Client: Which surface does my minibinder cover? The target is a STAS domain-containing protein from Planctomycetota.

Target sequence: MFTRTKQGAVDVIAGTDPLNVDYVDDAAGVIDDCLSSGPARIVVDMRQIPLLDSAGLELLLSLHDRCVERGGMLHLAGPSPLCRDILEVTGVISHFDVFSDPVDAAGSFAQ

Starting binder: DEEEEFMERFIAIIKKLLRRMLEEGIDPEEAAEIVIEMFKWRAKRFPGDPEYREILKKIAKIFWKLYKEFEKDDDGDVKELIEEFFEELEKQ

In silico complex, binder last:
């Protein structure tokens, strides 16, 4: 289950399901709604996401690129130790700014 | 040697990743498959680094060998055997 909340002009997407082949379409649907209705300023709150696989990694990369194309950005917040290891070991983490807290990630857009 | 340091750190992260997957209740066969598929994806996704791709191929072969050895052992000691295998990798 993935949910959207607002912090100012920033969309914060949080979830409790894995970002894997079974759930990436659910997450993509929520984020697509964000992109259709606002500036592409997105934080993915990963504090409760238990696992990533290659489908989840591909989703994050493609959504980041879509945000940048629209003059925005996608930040990651609070990846669990497991998800952070996955991001690091695959080298995907280098494509993102990663924050410990979604409030700090959302606040970074106020620059 | 920078290449040896990168390989050792990389193996340590994979070992840590497998341990955490097993702790989360992912069965050893599935954990190995998720990791191997992830690195196959990584190699295809960013193909401009042949050195990184060769390291991943070596790691993938080691995982498949370990995975086949566990296929006939469904006892609770599979986690320990994976750990022993990664310890042996660190000596290389």
């Amino acid at each position: 289950m993935f949910t959207r909340t607002k912090q100012g002009a920033v969309d914060v997407i949080a979830g409790t399901d894995p970002l894997n082949v079974d759930y990436v379409d659910d997450a993509a649907g929520v984020i697509d709604d964000c992109l259709s209705s606002g500036p592409a300023r997105i934080v993915v709150d990963m504090r409760q996401i238990p696992l990533l696989d290659s489908a989840g990694l591909e989703l994050l990369l493609s959504l980041h690129d879509r945000c940048v194309e629209r003059g925005g950005m996608l930040h990651l917040a609070g990846p669990s130790p497991l998800c952070r290891d996955i991001l690091e070991v695959t080298g995907v983490i280098s494509h993102f700014d990663v924050f410990s807290d979604p409030v700090d990630a959302a606040g970074s857009f106020a620059q | 040697d920078e290449e040896e340091e990168f390989m050792e750190r990389f193996i340590a992260i994979i070992k840590k990743l497998l341990r955490r997957m097993l702790e989360e209740g992912i069965d050893p066969e599935e954990a190995a498959e998720i990791v191997i598929e992830m690195f196959k994806w990584r190699a295809k996704r960013f193909p401009g680094d042949p050195e990184y791709r060769e390291i991943l191929k070596k790691i993938a072969k080691i995982f498949w060998k370990l995975y086949k050895e566990f296929e006939k052992d469904d006892d609770g000691d599979v986690k320990e055997l994976i750990e022993e295998f990664f310890e042996e990798l660190e000596k290389q």

Consultant: It covers a largely helical patch where the target's Leu57, Leu61, Leu82, Ile86 and Val89 lie among the acidic Glu58 and Asp85. Every structure and outcome here is a computed prediction rather than a laboratory measurement. Each variant is compared with the reference, the best design so far, initially your starting binder.

Client: What comes of changing isoleucine 13 to valine and arginine 20 to serine, in the binder's first helix?

Consultant: Predicted binding is essentially unchanged, so the reference stays. Valine still rests against the target's Val89. Serine keeps the contact with Leu82 but gives up arginine's hydrogen bond to the Pro81 backbone and salt bridge to Asp85, which suggests these are dispensable here.

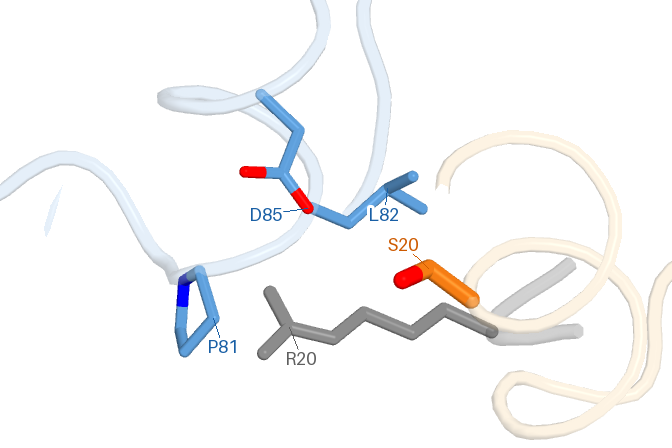
Arginine 20 to serine near the target's Pro81, Leu82 and Asp85, with the old side chain gray, the new one orange and target residues blue. In every panel, a dashed line is a polar contact in that particular model; a bond that most other predictions lack is treated as absent in the text.

Client: And methionine 38 to valine with tryptophan 41 to serine, in the second helix?

Consultant: That ranks far lower, with no reliable docked arrangement. In the reference, Met38 lies against the target's Asp53, Leu57, Ile86 and Thr90, while Trp41 spans Ser54, Leu57, Glu58, Leu61 and Val92 and hydrogen-bonds to Glu58. Shrinking both probably hollows out the interface.

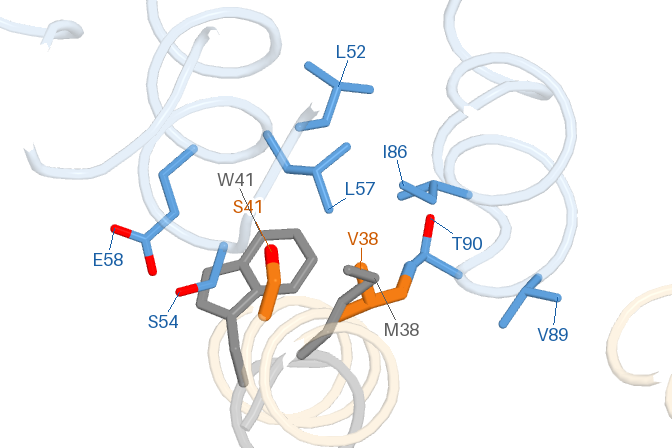
Methionine 38 to valine and tryptophan 41 to serine, with the target's Ser54, Leu57, Glu58, Ile86 and Thr90.

Client: How about lysine 16 to glutamate and arginine 45 to phenylalanine?

Consultant: Predicted affinity falls sharply, and the binder's placement becomes uncertain. The original residues form salt bridges with the target's Asp85 and Glu58, respectively. Both positive charges go, and glutamate may repel Asp85, though either change could dominate.

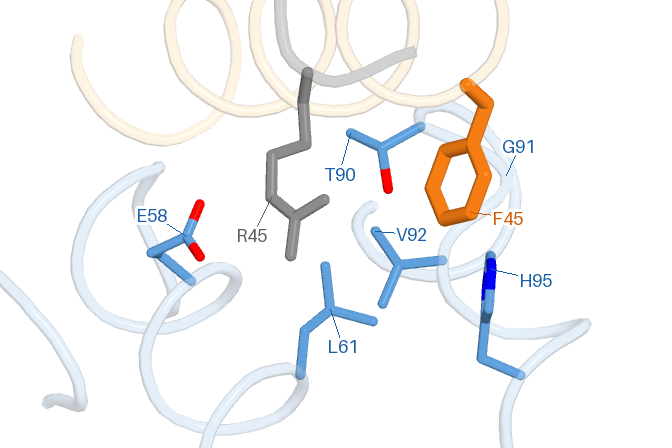
Arginine 45 to phenylalanine, overlaid on the reference's pose, near the target's Glu58, Leu61 and His95.

Client: What about isoleucine 26 to valine, in a loop, with phenylalanine 39 to glutamate, in the second helix?

Consultant: The variant ranks lower and has no dependable pose. The binder's Ile26 only grazes the target's Leu51, whereas Phe39 sits against Val89. Putting a charge beside that nonpolar side chain is the likelier cost.

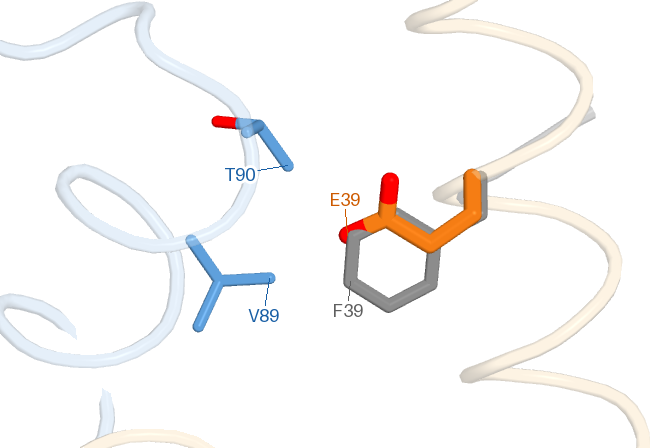
Phenylalanine 39 to glutamate beside the target's Val89 and Thr90.

Client: Suppose we change phenylalanine 39 to histidine and arginine 42 to histidine?

Consultant: Predicted binding is much weaker, and the docking is unresolved. The reference's Arg42 lies against the target's Thr90 and hydrogen-bonds to its backbone. Histidine may be too short for that, and at 39 it offers Val89 a more polar ring.

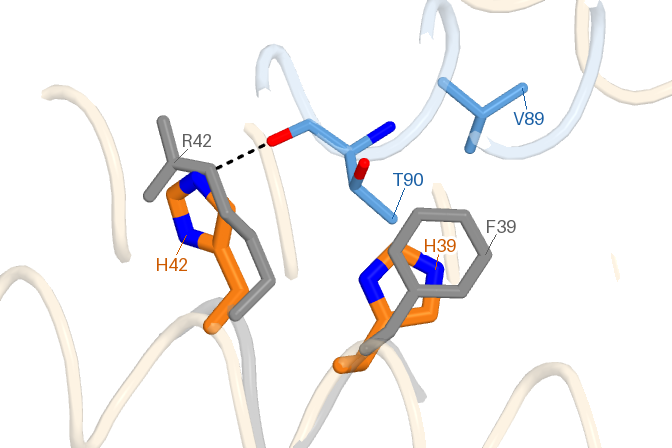
Phenylalanine 39 to histidine and arginine 42 to histidine, with the target's Val89 and Thr90.

Client: And aspartate 1 to serine with tryptophan 41 to leucine?

Consultant: It ranks far lower, without a trustworthy pose. Asp1, at the binder's tip, has no steady target contact, so suspicion falls on position 41. Leucine is hydrophobic but lacks tryptophan's broad face and the ring NH that can donate a hydrogen bond to Glu58.

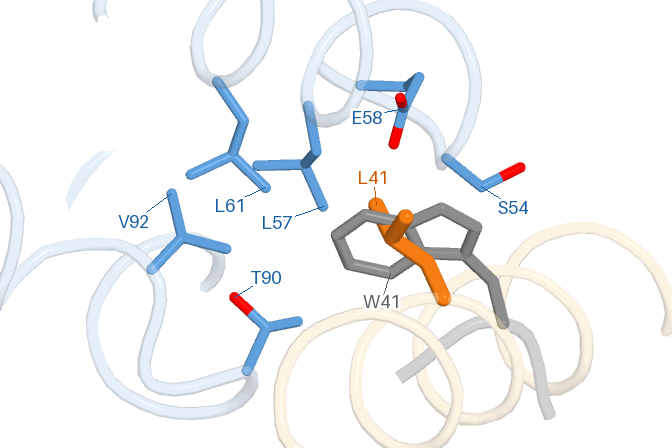
Tryptophan 41 to leucine among the target's Ser54, Leu57, Glu58, Leu61 and Val92.

Client: What happens with glutamate 24 to aspartate, in the first helix, and arginine 42 to tryptophan?

Consultant: Predicted affinity falls steeply, and no clear binding arrangement emerges. The binder's Glu24 hardly reaches the target's Leu82, so position 42 seems more likely responsible. A bulky, rigid ring probably cannot reproduce arginine's flexible reach to the Thr90 backbone.

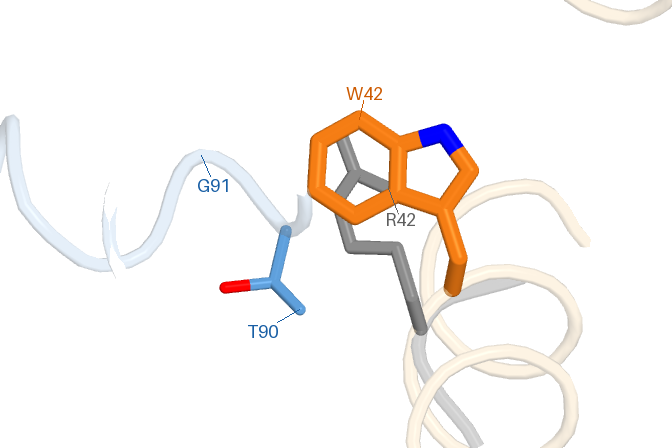
Arginine 42 to tryptophan by the target's Thr90 and Gly91.

Client: How about leucine 17 to valine and glutamate 24 to glutamine, both in the first helix?

Consultant: The modelled interface improves, and this variant becomes the reference. Valine keeps leucine's contacts with the target's Leu82 and Ile86 and adds Asp85. Gln24 gains a hydrogen bond to the Pro50 backbone; its amide can donate one, which glutamate's carboxylate cannot. Either change, or both, could account for the gain.

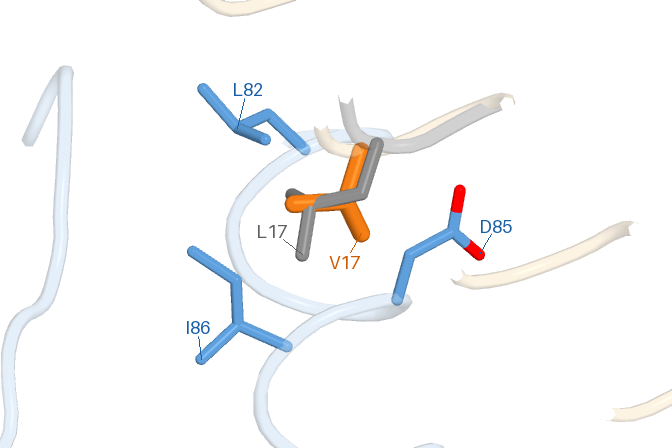
Leucine 17 to valine against the target's Leu82, Asp85 and Ile86.

Client: And phenylalanine 39 to valine with phenylalanine 46 to leucine, in the loop after the second helix?

Consultant: Predicted binding is greatly reduced. The rings reach the target's Val89 from 39, and Leu61 and His95 from 46, but neither smaller replacement holds a steady contact. The binder's Gln24 also loses its hydrogen bond. Reach seems to matter here as well as hydrophobicity.

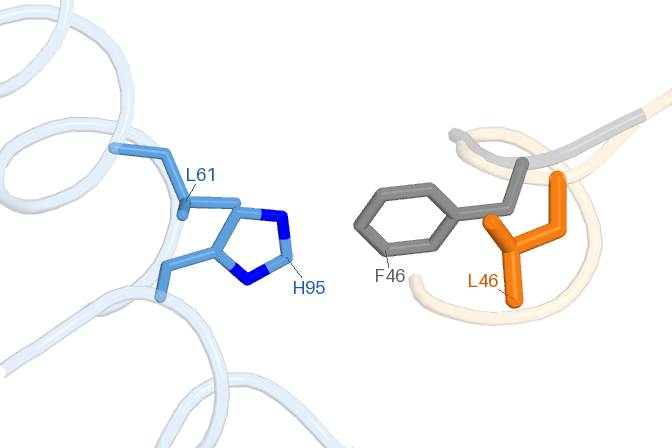
Phenylalanine 46 to leucine near the target's Leu61 and His95.

Client: What about arginine 20 to lysine and arginine 45 to leucine?

Consultant: This ranks far lower, with the binder's position left in doubt. Lysine retains the charge that pairs with the target's Asp85, whereas leucine cannot form a salt bridge with Glu58. Since serine is tolerated at 20, position 45 is the stronger suspect.

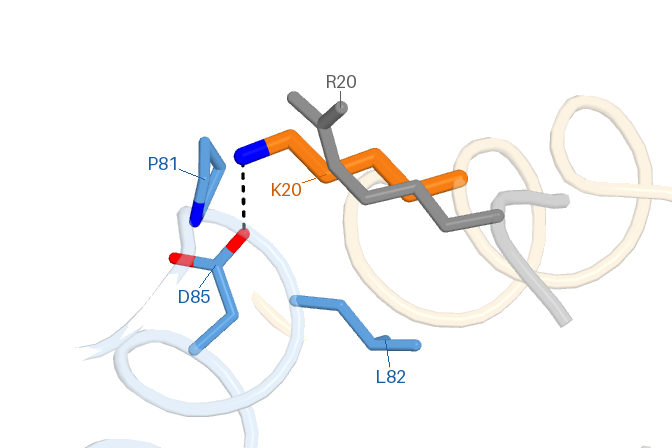
Arginine 20 to lysine with the target's Pro81, Leu82 and Asp85.

Client: And arginine 42 to methionine with phenylalanine 46 to tyrosine?

Consultant: The modelled interface deteriorates. Methionine still lies against the target's Thr90, but the backbone hydrogen bond is gone. Tyrosine loses Leu61 and only brushes Thr90 and His95, perhaps because its hydroxyl fits poorly. The binder's Phe39 also comes away from Val89.

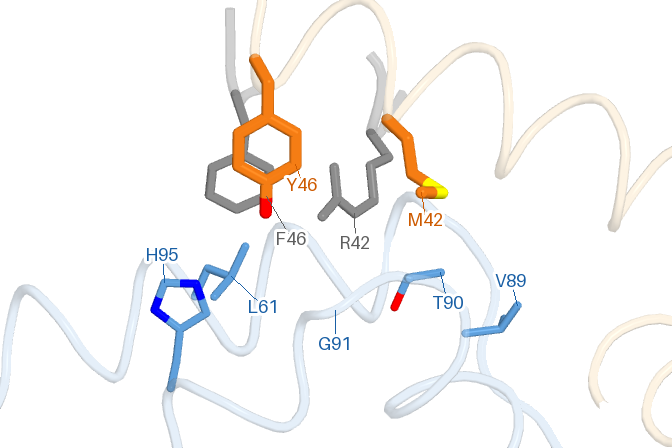
Arginine 42 to methionine and phenylalanine 46 to tyrosine, with the target's Leu61, Val89, Thr90 and His95.

Client: What does phenylalanine 10 to valine do alongside isoleucine 13 to lysine, in the first helix?

Consultant: Predicted affinity rises, making this the reference, with Val17 and Gln24 carried along. Lys13 keeps isoleucine's contacts with the target's Asp85 and Val89 and adds salt bridges to Asp85 and Glu88, while the binder's Lys16 loses its own bridge. Val10 only skims Val89, where phenylalanine sat against it. Lysine's long nonpolar stem and charged tip plausibly suit this mixed surface, although its effect isn't isolated.

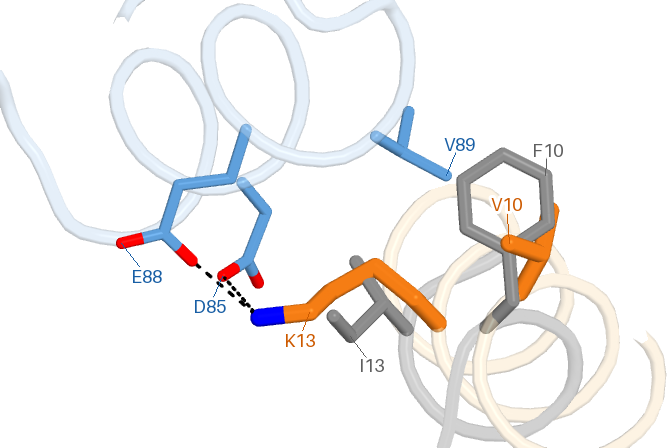
Phenylalanine 10 to valine and isoleucine 13 to lysine, by the target's Asp85, Glu88 and Val89.

Client: How about methionine 7 to alanine, in the first helix, with arginine 45 to leucine?

Consultant: Predicted binding is weaker. Neither residue at 7 touches the target steadily. Leu45 loses the Glu58 salt bridge and just grazes Leu61, and the binder's neighbouring Phe46 lets go of Leu61 and His95. Arginine's charge pairing may help hold this end in place.

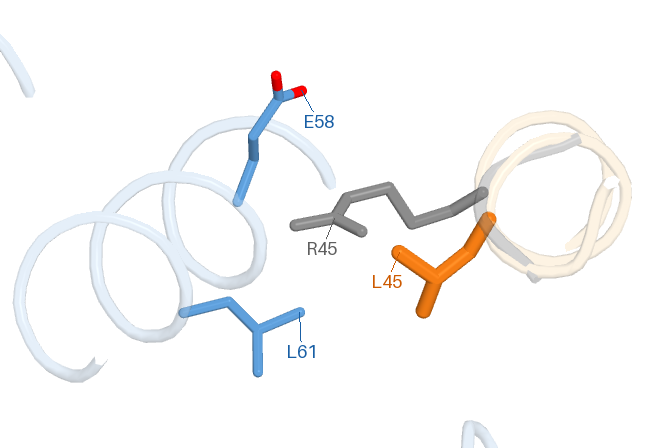
Arginine 45 to leucine near the target's Glu58 and Leu61.

Client: And methionine 38 to leucine with tryptophan 41 to leucine?

Consultant: The modelled interface deteriorates badly. Leu38 keeps the target's Ile86 and Thr90 but trades Leu57 for Asp53. Leu41 retains Ser54, Leu57 and Glu58 but loses Leu61, Val92 and the hydrogen bond, apparently covering too little. The binder's Arg42 also shifts its backbone hydrogen bond from Thr90 to Val89.

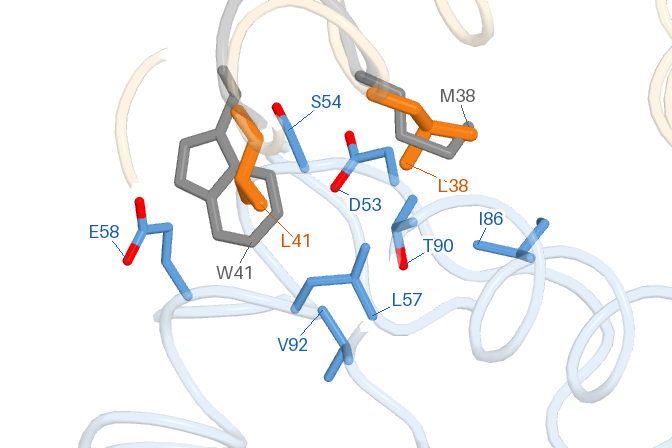
Methionine 38 to leucine and tryptophan 41 to leucine, with the target's Asp53, Leu57, Glu58, Ile86 and Val92.

Client: What about arginine 20 to lysine with tryptophan 41 to leucine?

Consultant: It ranks far lower. Lys20 keeps the target's Leu82 and the Asp85 salt bridge but loses Pro81. Leu41 again misses Leu61, Val92 and the Glu58 hydrogen bond. Leucine at 41 has now fared poorly with three different partner changes, which points to the missing tryptophan.

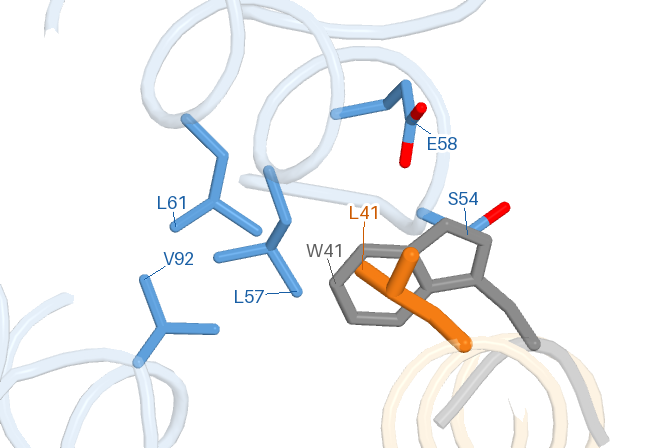
Tryptophan 41 to leucine, with the target's Ser54, Leu57, Glu58, Leu61 and Val92.

Client: And arginine 20 to leucine with methionine 38 to leucine?

Consultant: Predicted binding is about the same, so the reference stays. Leu20 rests on the target's Pro81 and Leu82 without arginine's polar bonds, and the binder's Lys16 regains its Asp85 salt bridge, possibly compensating. Leu38 keeps methionine's contacts and adds Asp53 and Ser54, so it appears acceptable while Trp41 remains.

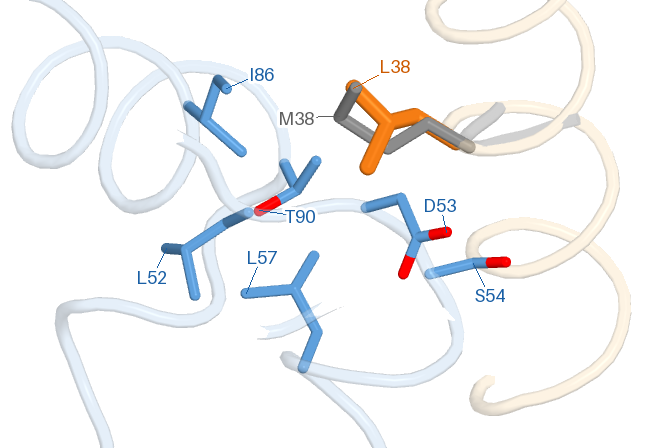
Methionine 38 to leucine among the target's Asp53, Ser54, Leu57, Ile86 and Thr90.

Client: Which design comes out best overall?

Consultant: The one combining phenylalanine 10 to valine, isoleucine 13 to lysine, leucine 17 to valine and glutamate 24 to glutamine. It ranks far higher than the start, and its interface is predicted with confidence.

Final binder: DEEEEFMERVIAKIKKVLRRMLEQGIDPEEAAEIVIEMFKWRAKRFPGDPEYREILKKIAKIFWKLYKEFEKDDDGDVKELIEEFFEELEKQ

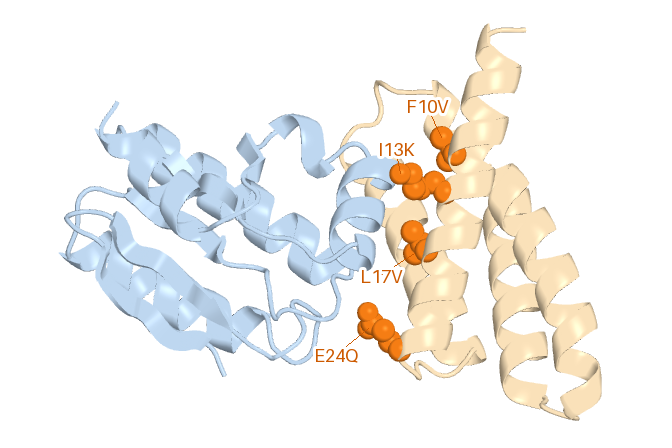
The whole final complex, with the target pale blue, the binder pale orange and side chains that differ from the start as orange spheres.

Client: So what does this target want from a binder?

Consultant: The predictions favor a second helix with tryptophan at 41, spanning the target's Leu57, Leu61 and Val92, arginine at 42 for the Thr90 backbone, and arginine at 45 for Glu58. They favor phenylalanine at 39 against Val89 and at 46 against Leu61 and His95, with methionine or leucine at 38. The binder's Tyr52, never varied, hydrogen-bonds to the Val89 backbone.

On the first helix, they favor lysine at 13 facing Asp85 and Glu88, paired with valine at 10, and valine at 17 against Leu82 and Ile86, paired with glutamine at 24 for the Pro50 backbone. Position 20 looks permissive. They disfavor shrinking Trp41, replacing Arg42 or Arg45 with uncharged residues, and putting smaller or more polar side chains at 39 or 46. Because every change came in a pair, each of these preferences is an inference.